Fitting an antibody to a DUF1330 protein

The site on this DUF1330 domain-containing protein from Enterobacteriaceae mixes two kinds of chemistry. Greasy side chains line a helical stretch and the strands beside it, with lysines and acids scattered among them. A binder has to cover the greasy parts without stranding a charge away from water.

Target sequence: MLHDKSAYLVGNFTITNPLLMKEYLAQAGPLVQTFGGKMVLSTDALKPLEGSAQAVFIIIQFPDMEKASSFYQSEEYAPVKQLRIEATTGGFLALTDDQSAHN

Starting antibody Fv: VH: EVQLQQSGPELVRPGASMKISCKASGYTFNLVFMNWVKQSHGKNLEWIGLILEIYGIASYNQKFKGKATLTVDKSSSTAYMELLSLTSEDSAVYYCAREELVLFEEESKEYWGQGTTLTVSS VL: QAVVTQESALTTSPGETVTLTCRSSTGAITLKQWLNWVQEKPDHLFTGLIGGVINRFPGVPARFSGSLIGDKAALTITGAQTEDEAIYFCALLYNQTEVFGGGTKLTVL

The two are predicted to dock like this:
């Protein structure tokens, strides 16, 4: 049952401060792993075909929406999140599941 | 595996400028942070700064602002450091150090160039 | 202004376990920080060993491990070999600056 409905953290952004991004990666990685997240896709060359988007695009898979939401809302992530916000501009960060998945 | 090849040793006069290149062979989709490091007296290491390859955005150790300028040519996977207004205190060995960082640190990678010896003499 | 301090020299023998340490003037080193260990061999040959305090880079021999001991970061070589004779630096990312320690010269006799 543990993989029936994975959740995905989807990020799109432009990096404006490389040192803050490096600090973010160092602190965010262990927290993502603690909540069972793993990188599915990472690119710095996203090409928008319609609409607008930034070049950096990431997808992190979590075991379920509860784990993904708990990661984002955790007290440990709150100060780490500020590093990312200050290091980036544009785009979005969003959570979703796979609605085509069978439960 | 990535390898870094730096430009050769340089002998320059005080007041000149010079540019060191650091070419990466290999390919990656990870975020690339190219660091530059100064080694004085054959031992002491000082971090000069880094440049994020994707955007060419650099950050500097405050000590080296105005001395060093970092740039990249992403199409050739080559990073550059230009040193300005050279004095004998700039004589050192300079390294590029490439960090390929991912969210999970155990998958991150680090590579060092072979060093470029700079001698500033009159 | 961070100062990173390492032992200036250590001596060990082949097969023995040796631990090098790295201390920051800014306080305890924790797993929330980016701290690297780098090996310098003769003729300016630098090799990254450990990233993020504990994570061994790909291809680095398993005898090298990173850890925390009290307030310090530590590099342990379990079963030192003669080719491990080198200078070892730690580098700490603090306040948007990478700060190198003075390096530890390890002699393997």

All structures and binding outcomes here came from a prediction model, and nothing was measured at the bench. Antibody residues are marked HC (heavy chain) or LC (light chain) and numbered sequentially along each chain; unmarked residues belong to the target. In each round, a script made changes to the parent, the best design up to that point.

Round 1 tried HC Y55K + LC L93D. The tyrosine had rested on T14, I15 and V56, and the leucine on K22 and E23. The variant was predicted to bind worse and was dropped. The lysine found no steady partner, while the aspartate formed a salt bridge with K22 but also sat near the negative E23. Lost packing and repulsion probably outweighed the new bridge.

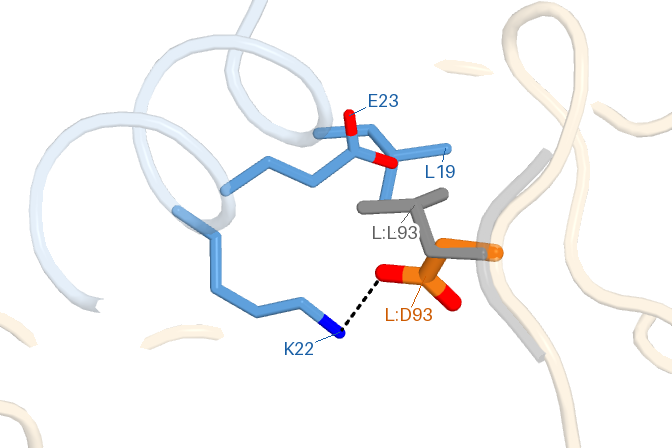
LC L93D beside L19, K22 and E23, with the old binder laid onto the new pose (old side chain gray, new orange, target blue). These views use one predicted model apiece and draw its polar contacts as dashes; some don't hold up in repeat predictions, and the text doesn't count them.

Round 2 combined HC Y55D + HC L101W, replacing the same tyrosine and a CDR-H3 leucine that touched K22. Predicted binding hardly moved, so the parent stayed. The aspartate only grazed T14 and I15, whereas the tryptophan spread across K22, L25 and A26. A gain at one position may have offset a loss at the other.

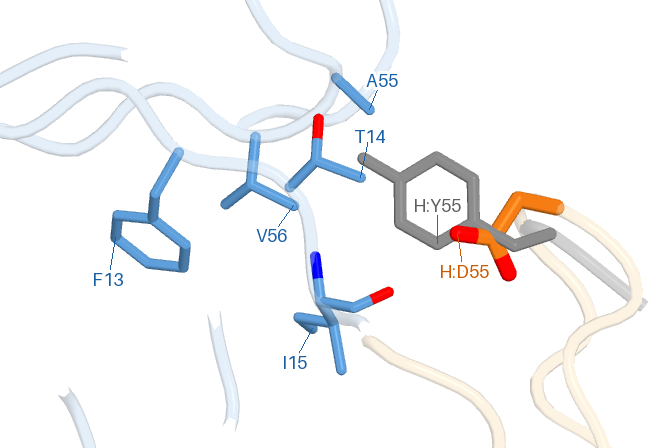
HC Y55D with T14, I15, A55 and V56.

In round 3, HC L31K + HC L50I altered one leucine lying against I15 and another against P18 and L19. The pair was expected to hurt and was discarded. The lysine left I15 and merely brushed D44. The isoleucine kept both partners, although nearby HC L52 lost P18. Thinner hydrophobic cover over I15 and P18 was a plausible cause.

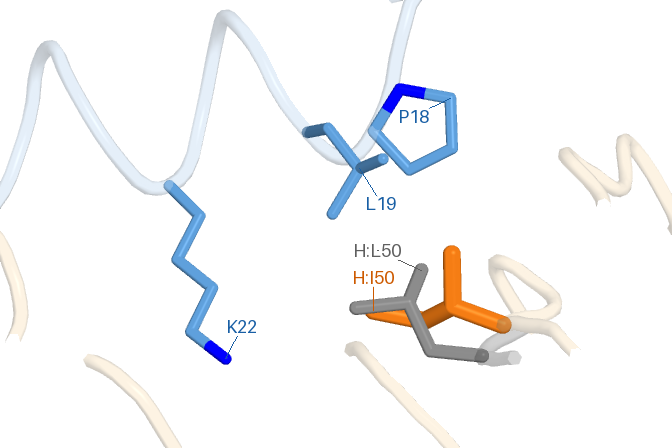
HC L50I with P18, L19 and K22.

Round 4 brought HC F33E + HC L103Y. The phenylalanine had covered P18 and K22, and the leucine had nestled among A28, G29, V32, M39 and I60. The changes were predicted to destabilize the complex severely and were not kept. The antibody could not be placed reliably, so no contacts could explain the result, though both changes put polar groups where nonpolar ones had packed.

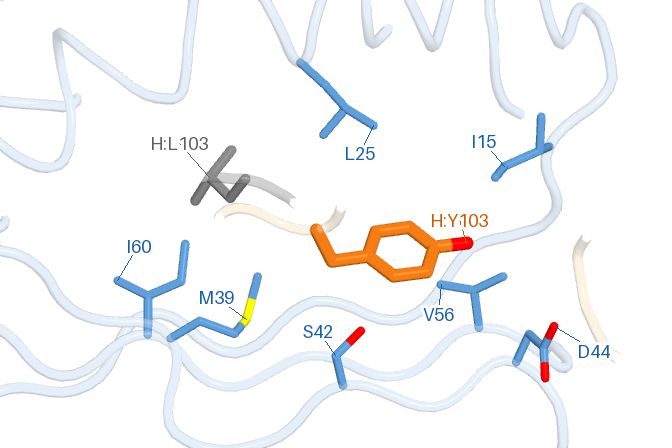
HC L103Y with L25, M39, S42, V56 and I60.

Round 5 tested HC F33Y + HC Y55F, adding a hydroxyl to the ring on P18 and K22 and removing one from the ring on T14, I15 and V56. This design was predicted to bind better and became the parent. HC Y33 hydrogen-bonded to the backbone of P18, and HC F55 added A55 to the old contacts. Either could have helped, since each kept an aromatic ring while gaining an interaction.

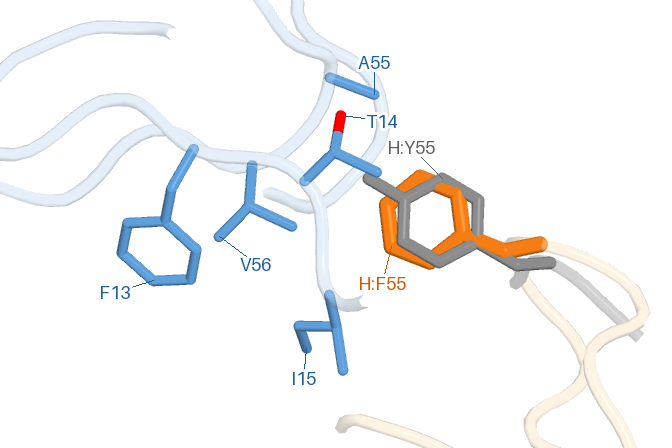
HC Y55F with T14, I15, A55 and V56.

Round 6, HC F55Y + LC L93I, restored the hydroxyl on the ring over T14, I15, A55 and V56, and reshaped a leucine then touching L19, K22 and E23. Predicted binding was far worse, and the parent stood. The tyrosine shifted toward T43 and D44 and hydrogen-bonded to S42. The isoleucine lost K22, and LC Q96 came off L19. The new bond apparently could not pay for the disturbed packing, though neither change was tested alone.

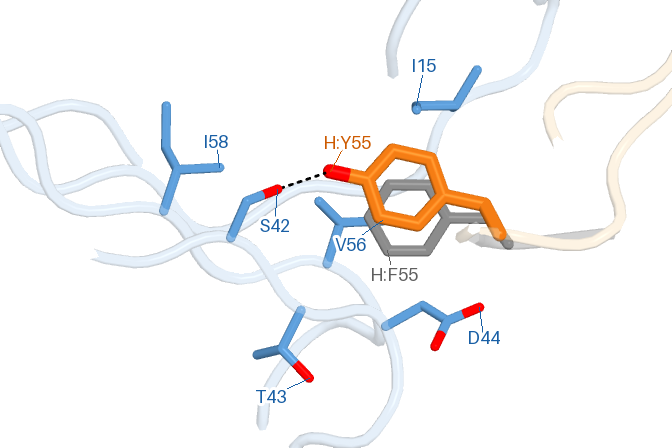
HC F55Y with I15, S42, T43, D44 and V56, the old binder laid onto the new pose.

Round 7 introduced HC V32L + HC I54N. The valine had no lasting contact with the target, and the isoleucine leaned on D44. The changes were predicted to stabilize the complex and were carried forward. The leucine also stayed clear of the target, but the asparagine hydrogen-bonded to D44, and HC F55 traded T14 and I15 for that same acid. An amide can donate a hydrogen bond to a carboxylate where a hydrocarbon cannot, which made the asparagine the likelier contributor.

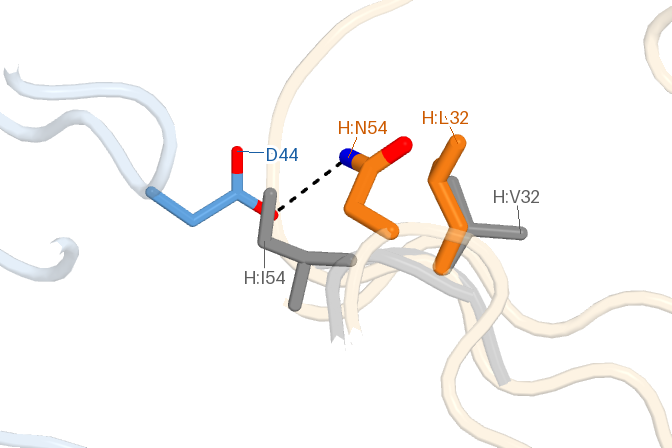
HC V32L + HC I54N with D44.

In round 8, HC F29S + HC S108N replaced two residues that made no steady contact with the target. The pair was expected to help, and it joined the parent. Neither new residue engaged the target either; elsewhere, LC L93 picked up L19 and LC Q96 let go of L20. The contacts did not explain the gain.

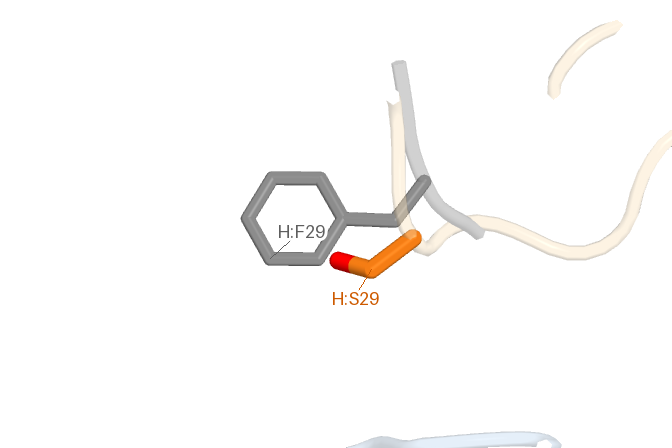
HC F29S, with no target residue near enough to draw.

Round 9 shortened two side chains with HC I57V + HC E106D. The isoleucine had touched P18, and the glutamate had hydrogen-bonded to Q33. The variant was predicted to bind worse and was set aside. Valine still reached P18, but aspartate lost Q33, and HC L103 slipped off A28, V32 and I60. The shorter acid may have unsettled CDR-H3 on its hydrophobic patch.

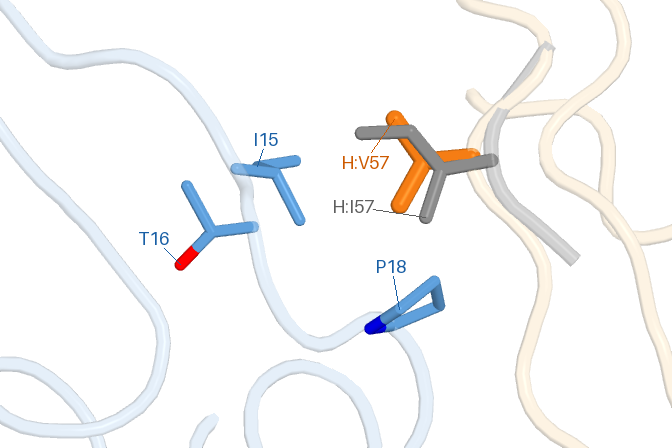
HC I57V with I15, T16 and P18.

Round 10 paired HC N54H + LC E98R, changing the hydrogen-bond partner of D44 and a glutamate salt-bridged to K22. This was predicted to destabilize the complex, so the parent remained. Histidine preserved the bond to D44, but arginine put a positive charge beside K22, and LC L93 lost L19. Turning attraction into repulsion was the most likely cost.

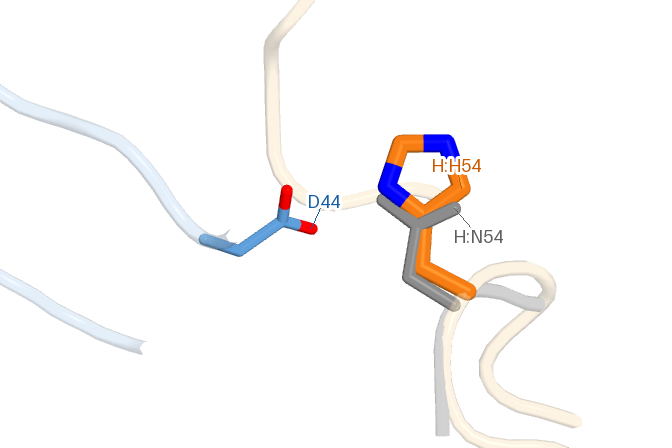
HC N54H with D44.

Round 11 made HC N30L + HC F104L. The asparagine had skimmed D44, while the phenylalanine lay across G29, V32, Q33, K38 and M39. The modelled effect was about neutral, and neither change was adopted. HC L30 had no steady contact, HC L104 held only Q33, and HC E106 lost its hydrogen bond. Why so much contact could go so cheaply was unclear, but it suggested that neither the ring nor that bond was essential.

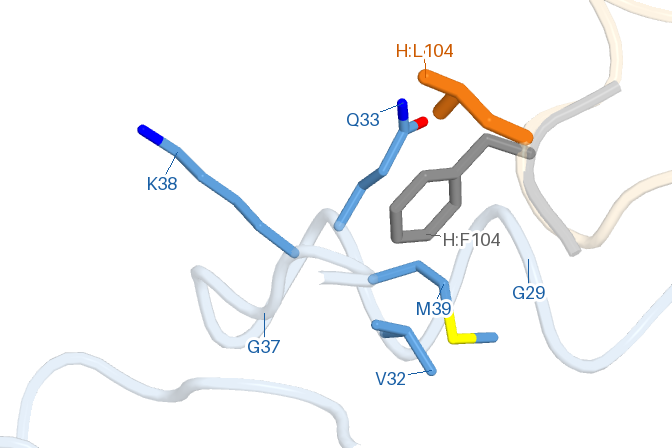
HC F104L with G29, V32, Q33, K38 and M39.

Round 12, HC V102L + HC F104P, replaced that same broadly packed ring along with a valine in glancing contact with L25. The combination was expected to hurt and was rejected. Neither newcomer held on to the target, and HC L103, between them, exchanged G29 and V32 for L25. Since leucine had been tolerated in the ring's place, proline's constrained backbone may have distorted the loop.

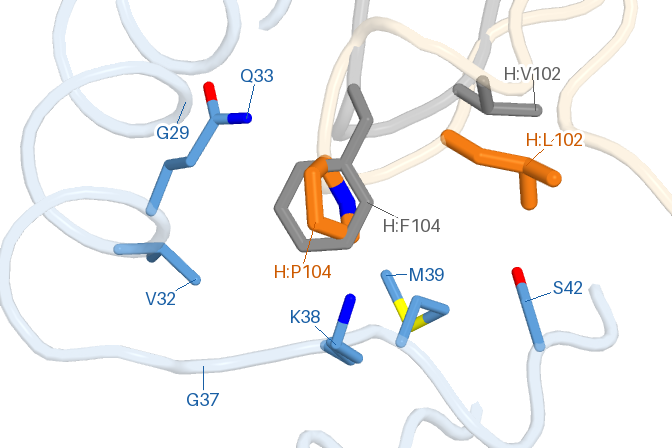
HC V102L + HC F104P with G29, V32, Q33, K38 and M39.

Round 13 tried HC G56D + HC L103W. The glycine had no regular partner, and the leucine occupied its patch of A28, G29, V32, M39 and I60. Predicted binding was roughly level with the parent, which was retained. The aspartate made no steady contact. The tryptophan kept M39 but otherwise settled against F13, M21, L25, S42, V56 and I58, while HC F104 moved toward Y24 and L25. The loop seemed to have found a different, comparably good fit.

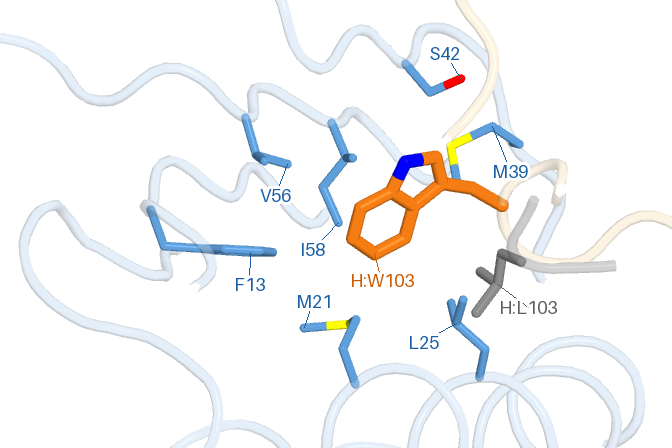
HC L103W with F13, M21, L25, M39, S42, V56 and I58.

In round 14, HC E99Y + LC Q96L replaced the other glutamate bridged to K22 and a glutamine resting on L19. The design was predicted to bind far worse and went no further. Tyrosine packed against K22 without balancing its charge, leucine touched L19 and L20, and several heavy-chain contacts rearranged. The added packing probably could not replace the salt bridge.

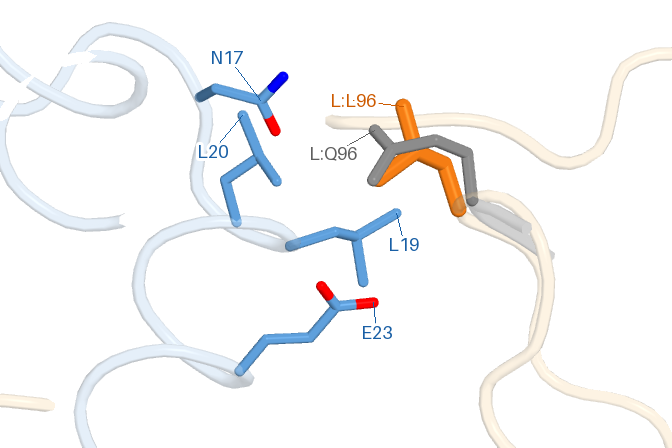
LC Q96L with N17, L19, L20 and E23.

Round 15 used HC I57V + HC E106Y, again changing the isoleucine on P18 and the glutamate bonded to Q33. These changes were predicted to destabilize the complex and were left behind. Valine kept P18, and tyrosine lay against P30 and Q33 without the hydrogen bond. HC L103 lost G29 and V32. As in round 9, a displaced CDR-H3 could have been responsible, but both rounds shared the valine, so it could not be cleared.

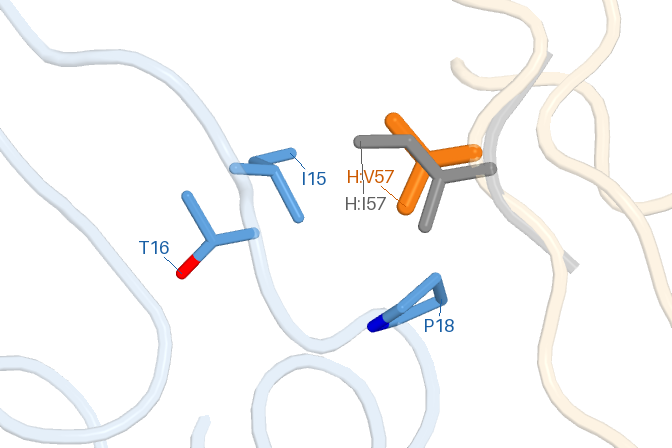
HC I57V beside I15, T16 and P18.

Round 16 combined HC E99M + HC L101W. The glutamate had paired with K22, and the leucine had touched K22 and L25. The pair was expected to hurt badly, leaving the parent in place. Methionine made no lasting contact, tryptophan covered K22, L25 and A26, and HC L103 lost much of its patch. The same tryptophan had appeared in the neutral round 2, so suspicion fell on the missing salt bridge, as in round 14.

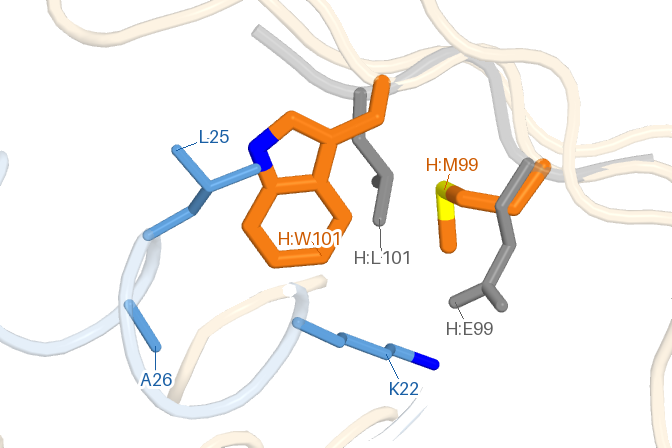
HC E99M + HC L101W with K22, L25 and A26.

The best design was therefore the one from round 8, carrying HC F29S + HC V32L + HC F33Y + HC I54N + HC Y55F + HC S108N and an unchanged light chain. It was predicted to bind far better than the start, with a confidently modelled interface.

Final sequence: VH: EVQLQQSGPELVRPGASMKISCKASGYTSNLLYMNWVKQSHGKNLEWIGLILENFGIASYNQKFKGKATLTVDKSSSTAYMELLSLTSEDSAVYYCAREELVLFEEENKEYWGQGTTLTVSS VL: QAVVTQESALTTSPGETVTLTCRSSTGAITLKQWLNWVQEKPDHLFTGLIGGVINRFPGVPARFSGSLIGDKAALTITGAQTEDEAIYFCALLYNQTEVFGGGTKLTVL

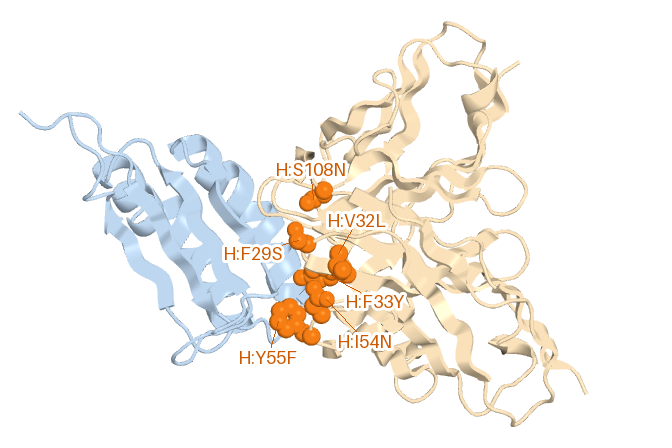
The final complex, with the target pale blue, the antibody pale orange and side chains that differ from the start as orange spheres.

The predictions favored a binder that met K22 with two acids, HC E99 and LC E98, and covered the surrounding helix with hydrophobic residues such as HC L50, HC I57 and LC L93. They favored aromatic rings at HC Y33, bonded to the P18 backbone, and HC F55, against A55 and V56, with a hydrogen-bond donor such as HC N54 facing D44. In CDR-H3, they favored a hydrophobic side chain near M39, HC L103 or an equally rated tryptophan, with HC E106 retained beside Q33. Because changes came in pairs, each of these preferences was an inference.

The things to avoid, by the same predictions, were removing or reversing the negative charge at K22, placing an acid beside E23, and putting proline in place of HC F104. Charged replacements for hydrophobic contacts usually fared poorly too, and a new contact was no guarantee of a gain when neighboring packing shifted.